Biochemist: The surface we are looking at is a short strand, its flanking loops and the side of a helix on the YqgQ family protein from Savagea. The binder covering it is a nanobody.

The target is: MYIKHELNEMYDVQQLLKQFNIFVYFGDQEADCILMQSELKDLFDSGMLEREDYIRAAAIVRQRLNLIKQEK

The starting nanobody is: QVQLQESGGGLVQAGGSLRLSCAASGRTSGLRIMGWFRQAPGKEREFVTAIHLRVGITNYADSVKGRFTISRDNAKNTAYLQMNSLKPEDTAVYYCAGSEGAIGVDPDSMQYWGQGTQVTVSS

Structure prediction before any mutation:
Amino acid sequence: MYIKHELNEMYDVQQLLKQFNIFVYFGDQEADCILMQSELKDLFDSGMLEREDYIRAAAIVRQRLNLIKQEK
Amino acid sequence: QVQLQESGGGLVQAGGSLRLSCAASGRTSGLRIMGWFRQAPGKEREFVTAIHLRVGITNYADSVKGRFTISRDNAKNTAYLQMNSLKPEDTAVYYCAGSEGAIGVDPDSMQYWGQGTQVTVSS
């Protein structure tokens, strides 16, 4: 279904979502993270994304979102 | 596959309000994003606002923040644009747009477009 890549940073999560034709550029950093979380969960719940990759990708997005919220 | 039809445009005095509607018909179950773009004569089409239909998150161009509000009614497959405190520079053809795969505000990311509705704001 998808090509597995190392998941270390936000760029990697964006590339993962891109394999599912999901491109998140809503123009606001916080909104982008929230939408990425939602899309990742949908992929996992539908069985398209393996649990290991979901857990790691979701953690990356959550950490970025927490940093963005602290700067606001 | 998906048809978008705008309505609600017209002539209004500066400071006034208009509400635009965009009805989606056809195979709408895959739509993720609906939004509005506008094009004034001699200018490029520019982003106004968009809403993620499931999550409800919105984004607004800086030029319309605080004056325009996007909303949706998923039961009717319709997005609304409430435009308040209108200015002459808001004069443009307003286009509804939609996307099934791209969750973005770039015109190139949109898959479906309406025919446009004219909004004219007189001073």

Structural biologist: Every structure and binding outcome here is a computed prediction, not a measurement. Residues are numbered sequentially along each chain, without an antibody scheme. We compare each mutant with the baseline, the best design so far. At first that is the starting nanobody, which has no reliable placement on the target.

Biochemist: Is p.Ile33Phe in CDR1, with p.Ala102Ser in CDR3, bad news for binding?

Structural biologist: Yes, predicted binding suffers. Neither version docks convincingly, so contacts can't tell us why.

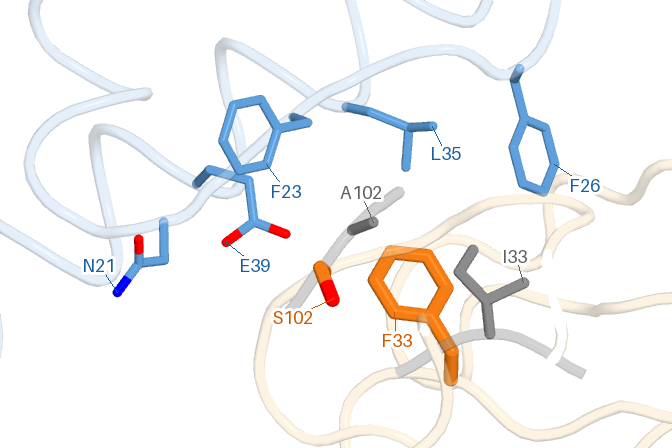
Changes p.Ile33Phe and p.Ala102Ser, old side chains gray and new ones orange, with target Phe23, Phe26 and Leu35 in blue. Each close-up shows one of several predicted models, with close polar atoms joined by dashes; the discussion ignores those that don't recur across predictions.

Biochemist: Would p.Arg32Asn in CDR1 plus p.Ile51Leu in CDR2 count as affinity maturation?

Structural biologist: No, the pair erodes predicted affinity. It removes a positive charge and reshapes a hydrophobic side chain, but with the placement still uncertain I can't blame either.

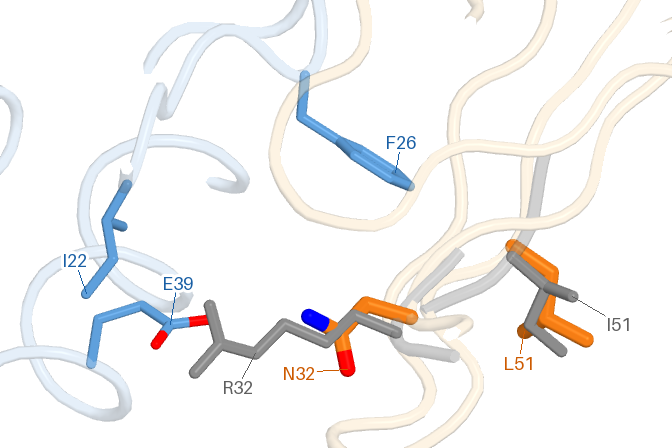
Changes p.Arg32Asn and p.Ile51Leu, with target Ile22, Phe26 and Glu39.

Biochemist: Is p.Gly104Phe in CDR3 a gain or a loss?

Structural biologist: A predicted loss. A large ring in place of glycine might crowd or constrain the loop, though there is no dependable pose to show it.

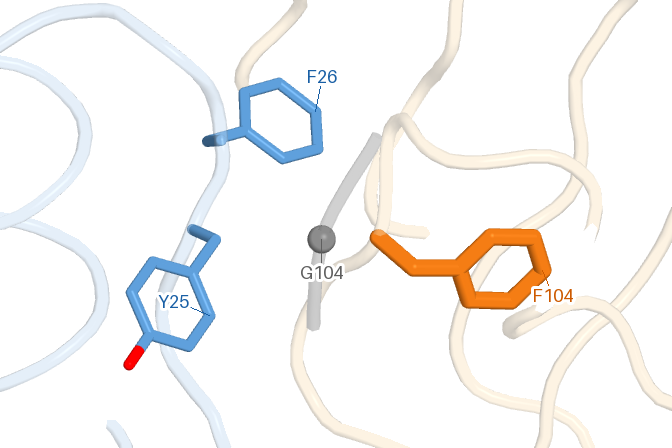
Change p.Gly104Phe, with target Tyr25 and Phe26.

Biochemist: Which way does p.Gly101Gln in CDR3 shift affinity?

Structural biologist: Neither way; predicted affinity is about the same. The glutamine grazes target Asn21 and Phe23, apparently too lightly to matter, and we keep glycine.

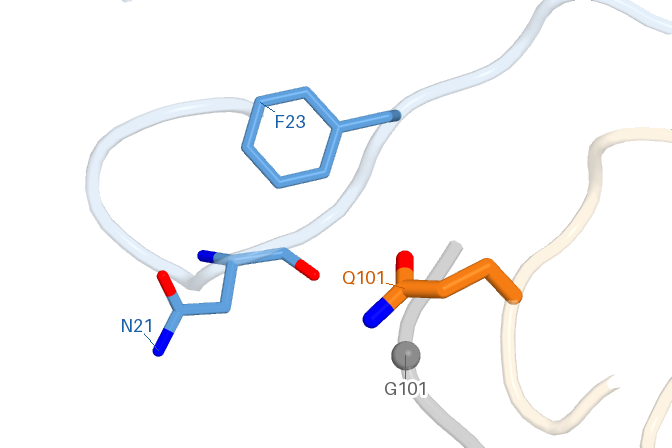
Change p.Gly101Gln, with target Asn21 and Phe23.

Biochemist: Would p.Thr58Val in CDR2 and p.Ile103Met in CDR3 be worth keeping?

Structural biologist: No, computed binding declines. The nanobody remains unsettled on the target, leaving the cause open.

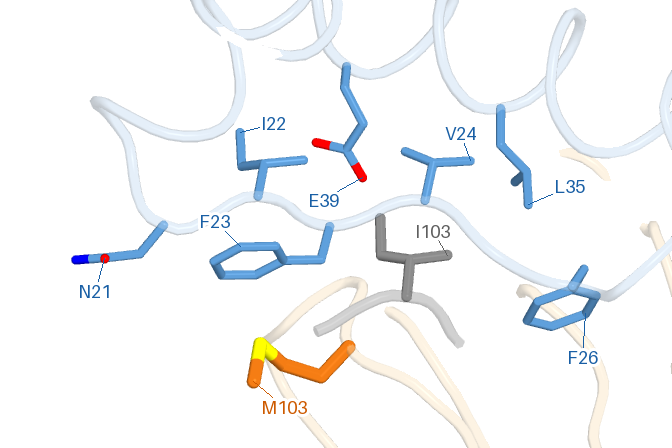
Change p.Ile103Met, with target Phe23, Val24 and Glu39.

Biochemist: Is p.Asn59Leu in CDR2, together with p.Ile103Leu, bad news?

Structural biologist: No, the prediction is neutral. These leucines bring no well-defined interface, and the baseline stays.

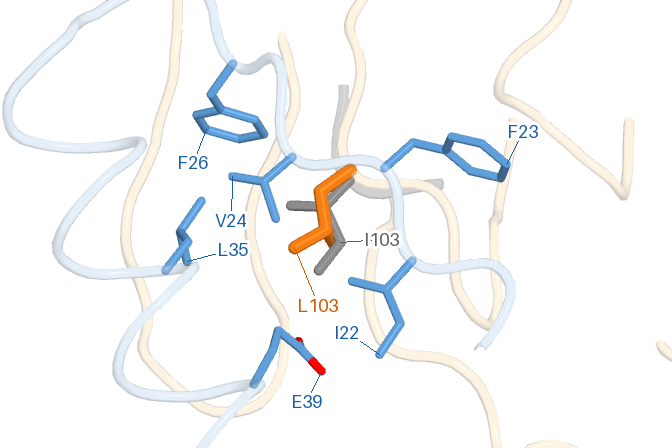
Change p.Ile103Leu, with target Phe23, Val24 and Glu39.

Biochemist: Does combining p.Ile51Leu with p.Ile103Tyr mature affinity?

Structural biologist: No, modelled affinity falls, again without trustworthy contacts. Leucine at binder position 51 has now appeared in two poorer mutants, but never alone, so it may not be responsible.

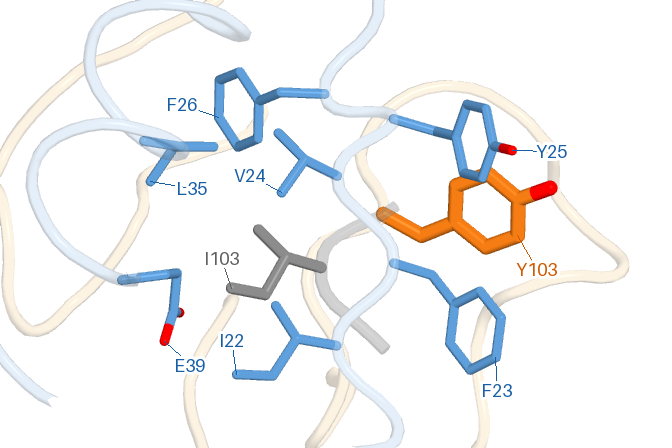
Change p.Ile103Tyr, with target Val24, Tyr25 and Glu39.

Biochemist: And p.Asn59Ala alone, gain or loss?

Structural biologist: A wash, as predicted. Trimming away the amide leaves the docking just as unresolved, so the starting sequence is still our baseline.

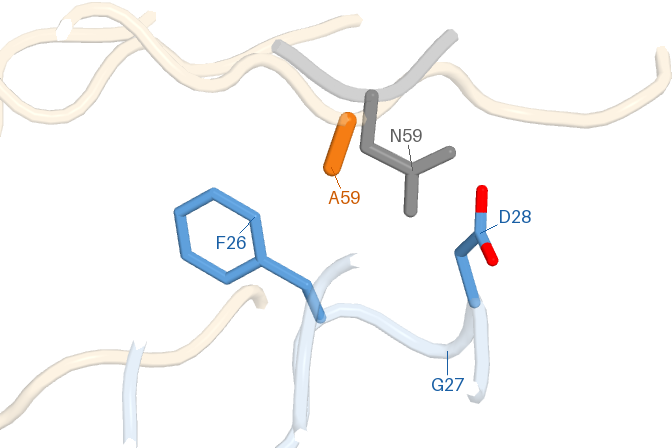
Change p.Asn59Ala, with target Phe26, Gly27 and Asp28.

Biochemist: Predict the direction for p.Ala102Phe with p.Val105Leu, both in CDR3.

Structural biologist: Upward; expected affinity rises, and this becomes the baseline. A credible pose now emerges, with binder Phe102 against target Phe23 and binder Leu105 against target Phe26. Larger hydrophobic side chains plausibly cover those aromatic rings better, though I can't divide the credit.

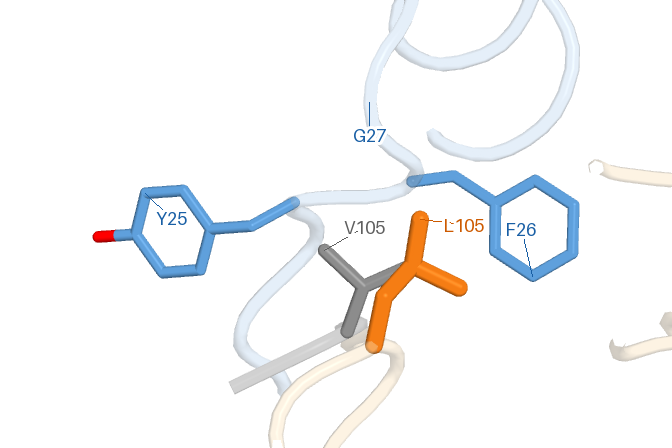
Change p.Val105Leu, with target Tyr25, Phe26 and Gly27.

Biochemist: On that baseline, are p.Ile33Tyr and p.Thr58Gly worth adopting?

Structural biologist: No, predicted binding declines sharply. Binder Ile33 rests on target Phe26 in the baseline, and binder Thr58 skims the same ring; the mutant loses its reliable pose altogether. Tyrosine may be too bulky there, or glycine may loosen CDR2.

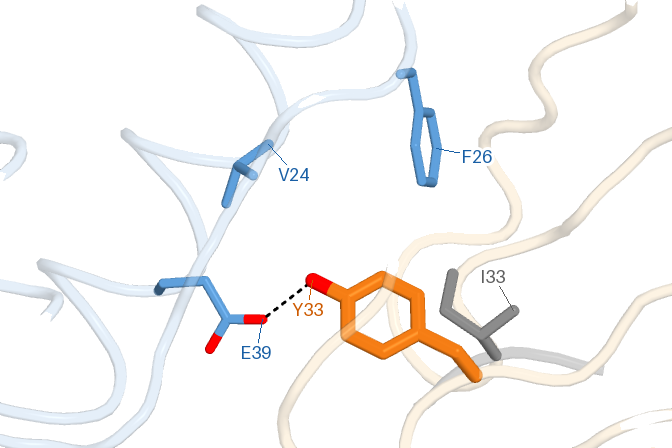
Change p.Ile33Tyr, with target Val24, Phe26 and Glu39.

Biochemist: Is p.Gly104Ser bad news?

Structural biologist: No, good news: predicted binding rises, and serine joins the baseline. Glycine lightly touches target Phe23 and Tyr25, whereas serine only brushes Tyr25, so contacts don't explain the gain. Perhaps a small side chain steadies the loop without the bulk of the earlier phenylalanine.

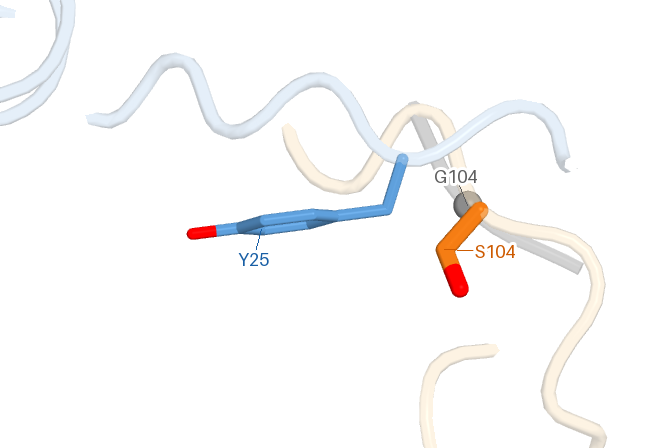
Change p.Gly104Ser, with target Tyr25.

Biochemist: Would p.Arg54Lys in CDR2 be an affinity-maturing change?

Structural biologist: Yes, predicted affinity improves greatly, and we carry it forward. Arginine and lysine each form a salt bridge with Asp42 on the target helix. The more compact lysine may fit that spot better, but the contacts alone don't account for so large an effect.

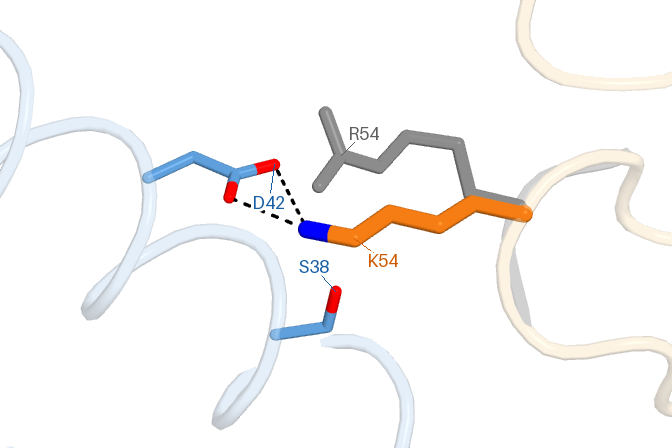
Change p.Arg54Lys, with target Ser38 and Asp42.

Biochemist: In your view, is p.His52Tyr with p.Val55Leu, both in CDR2, a gain or a loss?

Structural biologist: A predicted gain, and both enter the baseline. Histidine lies against target Leu35; tyrosine keeps that contact, packs against target Ser38 too, and hydrogen-bonds to Ser38 and Glu39. At binder position 55, valine's packing on target Leu35 gives way to leucine's faint contact with target Ile34 and Ser38.

Nearby, binder Lys54 gains hydrogen bonds to the side chain and backbone of target Ser38, while binder Ile57 loses its packing on target Ala31. The added polar bonding plausibly outweighs the lost packing, but this mutant doesn't separate the changes.

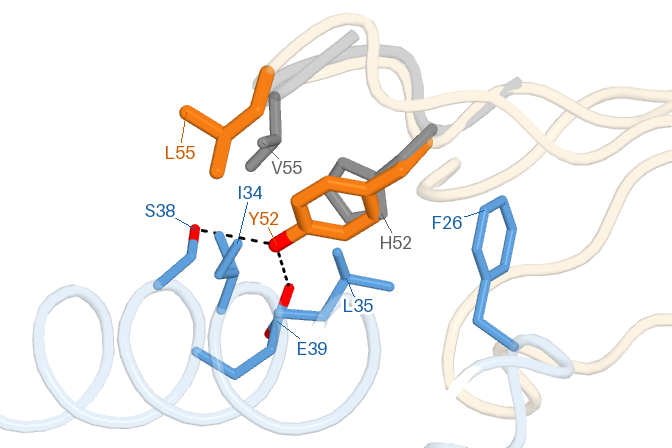
Changes p.His52Tyr and p.Val55Leu, with target Ile34, Leu35, Ser38 and Glu39.

Biochemist: Which direction does p.Tyr52Phe take affinity?

Structural biologist: Steeply downward, in the prediction. The ring still meets target Leu35, but loses its packing on Ser38 and its hydrogen bonds to Ser38 and Glu39. Binder Lys54 also lets go of the target Ser38 backbone, and new packing of binder Ile103 on target Leu35 doesn't compensate. Since only the hydroxyl is removed, it seems central to holding this stretch of helix.

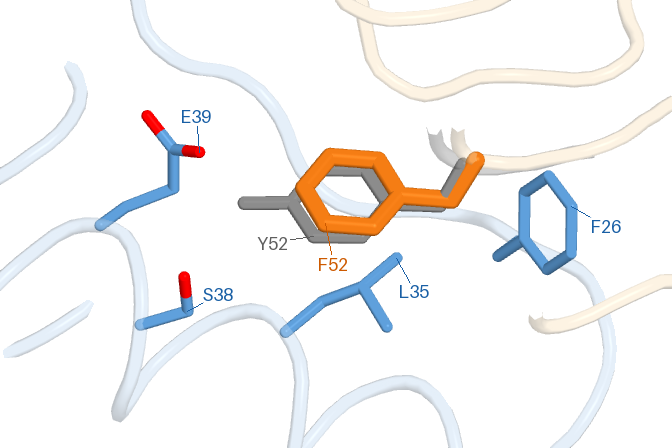
Change p.Tyr52Phe, with target Leu35, Ser38 and Glu39.

Biochemist: Would p.Leu105Met be worth keeping?

Structural biologist: No, modelled binding is much poorer. Methionine sits against target Phe26 just as leucine does, and binder Ile103 even gains packing on target Leu35, so the contacts offer no clear explanation. Possibly branched leucine fits the ring better than flexible methionine.

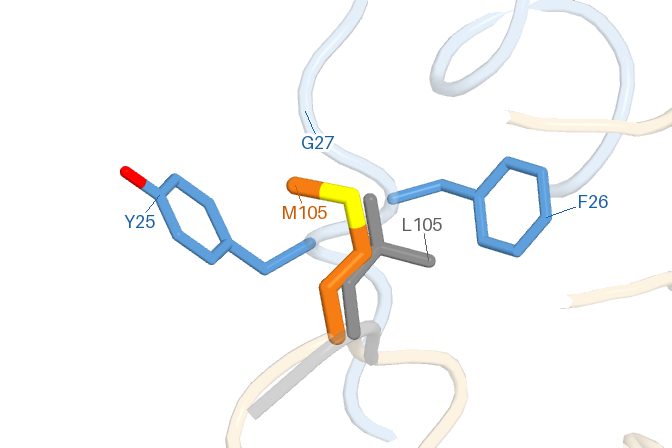
Change p.Leu105Met, with target Tyr25, Phe26 and Gly27.

Biochemist: Do p.Ser104Leu and p.Leu105Tyr together spell bad news?

Structural biologist: Yes, predicted binding suffers badly. In place of serine's light touch on target Tyr25 and leucine's packing on target Phe26, there is no convincing docking at all. Extra bulk may crowd CDR3 off the strand, though either change could be responsible.

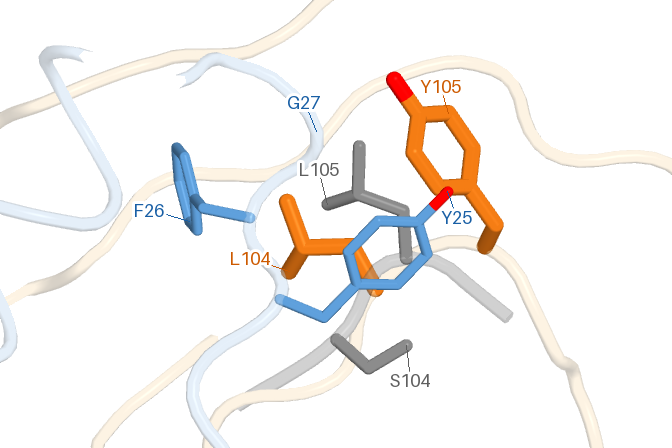
Changes p.Ser104Leu and p.Leu105Tyr, with target Tyr25, Phe26 and Gly27.

Biochemist: Does p.Arg32Phe with p.Tyr52Leu mature affinity?

Structural biologist: No, it severely erodes computed affinity. Binder Arg32 packs against target Ile22 and Glu39 and forms a salt bridge with that glutamate; phenylalanine finds no lasting contact. Leucine loses tyrosine's packing and hydrogen bonds on the helix, merely grazing target Phe26, Ala31 and Leu35.

The nanobody also shifts. Its Leu55 now leans on target Ile34 and its Ile57 on target Asp28 and Glu30, while its Lys54 loses the bonds to target Ser38 and Asp42. The new packing appears a poor substitute for those polar anchors.

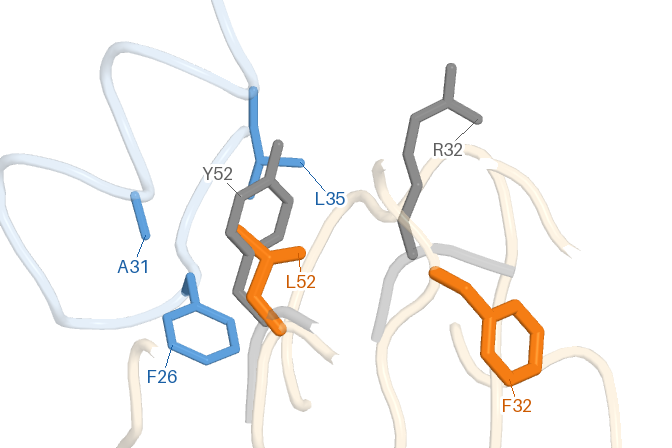
Changes p.Arg32Phe and p.Tyr52Leu, with the old binder laid onto the new pose and target Phe26, Ala31 and Leu35 drawn.

Biochemist: Is p.Arg32Thr by itself a gain or a loss?

Structural biologist: A large predicted loss. Threonine hardly reaches target Glu39, giving up the salt bridge and the packing on target Ile22. Binder Lys54 loses its hydrogen bond to the target Ser38 backbone as well. This isolates position 32 and suggests that arginine's reach and charge matter.

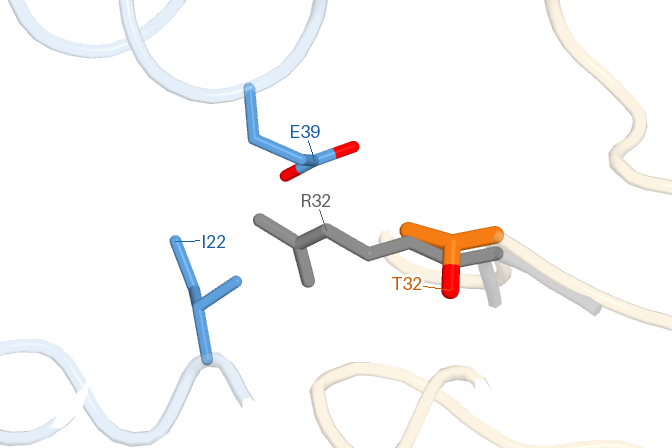
Change p.Arg32Thr, with target Ile22 and Glu39.

Biochemist: Which design comes out best overall?

Structural biologist: The one carrying p.His52Tyr, p.Arg54Lys, p.Val55Leu, p.Ala102Phe, p.Gly104Ser and p.Val105Leu. It is predicted to bind far better than the start, with a confidently modelled interface.

Its sequence is: QVQLQESGGGLVQAGGSLRLSCAASGRTSGLRIMGWFRQAPGKEREFVTAIYLKLGITNYADSVKGRFTISRDNAKNTAYLQMNSLKPEDTAVYYCAGSEGFISLDPDSMQYWGQGTQVTVSS

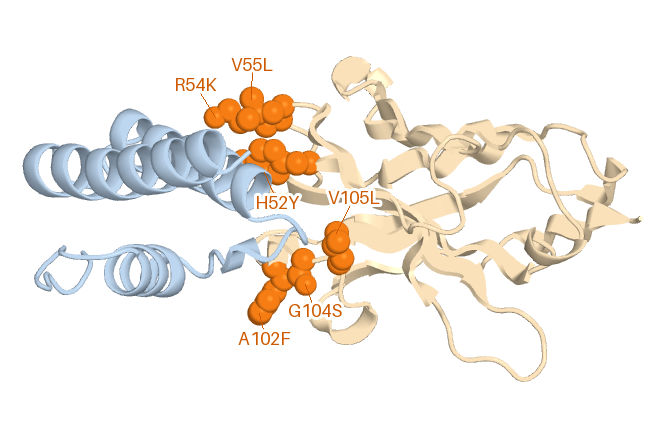
The whole final complex, with the target pale blue, the binder pale orange and side chains that differ from the start as orange spheres.

Biochemist: So what does this target want from a binder?

Structural biologist: Along the strand and adjoining loop, the predictions favor hydrophobic cover and backbone pairing. Binder Phe102 lies on target Phe23, while binder Ile33, Ala50, Ile57, Asn59 and Leu105 gather around target Phe26. Binder Gly101 hydrogen-bonds backbone to backbone with target Phe23, and binder Ile103 does so with Phe23 and Tyr25.

On the helix, they favor long, specific polar side chains from the binder: arginine at 32 for target Glu39, tyrosine at 52 with its ring on target Leu35 and its hydroxyl bonding to Ser38 and Glu39, and lysine rather than arginine at 54 for target Asp42 and Ser38.

They argue against shortening binder Arg32, removing the Tyr52 hydroxyl or replacing Leu105 with methionine. Less certainly, because most of the evidence comes from paired changes, they favor avoiding aromatic residues at binder position 33 and keeping 104 small, preferably serine.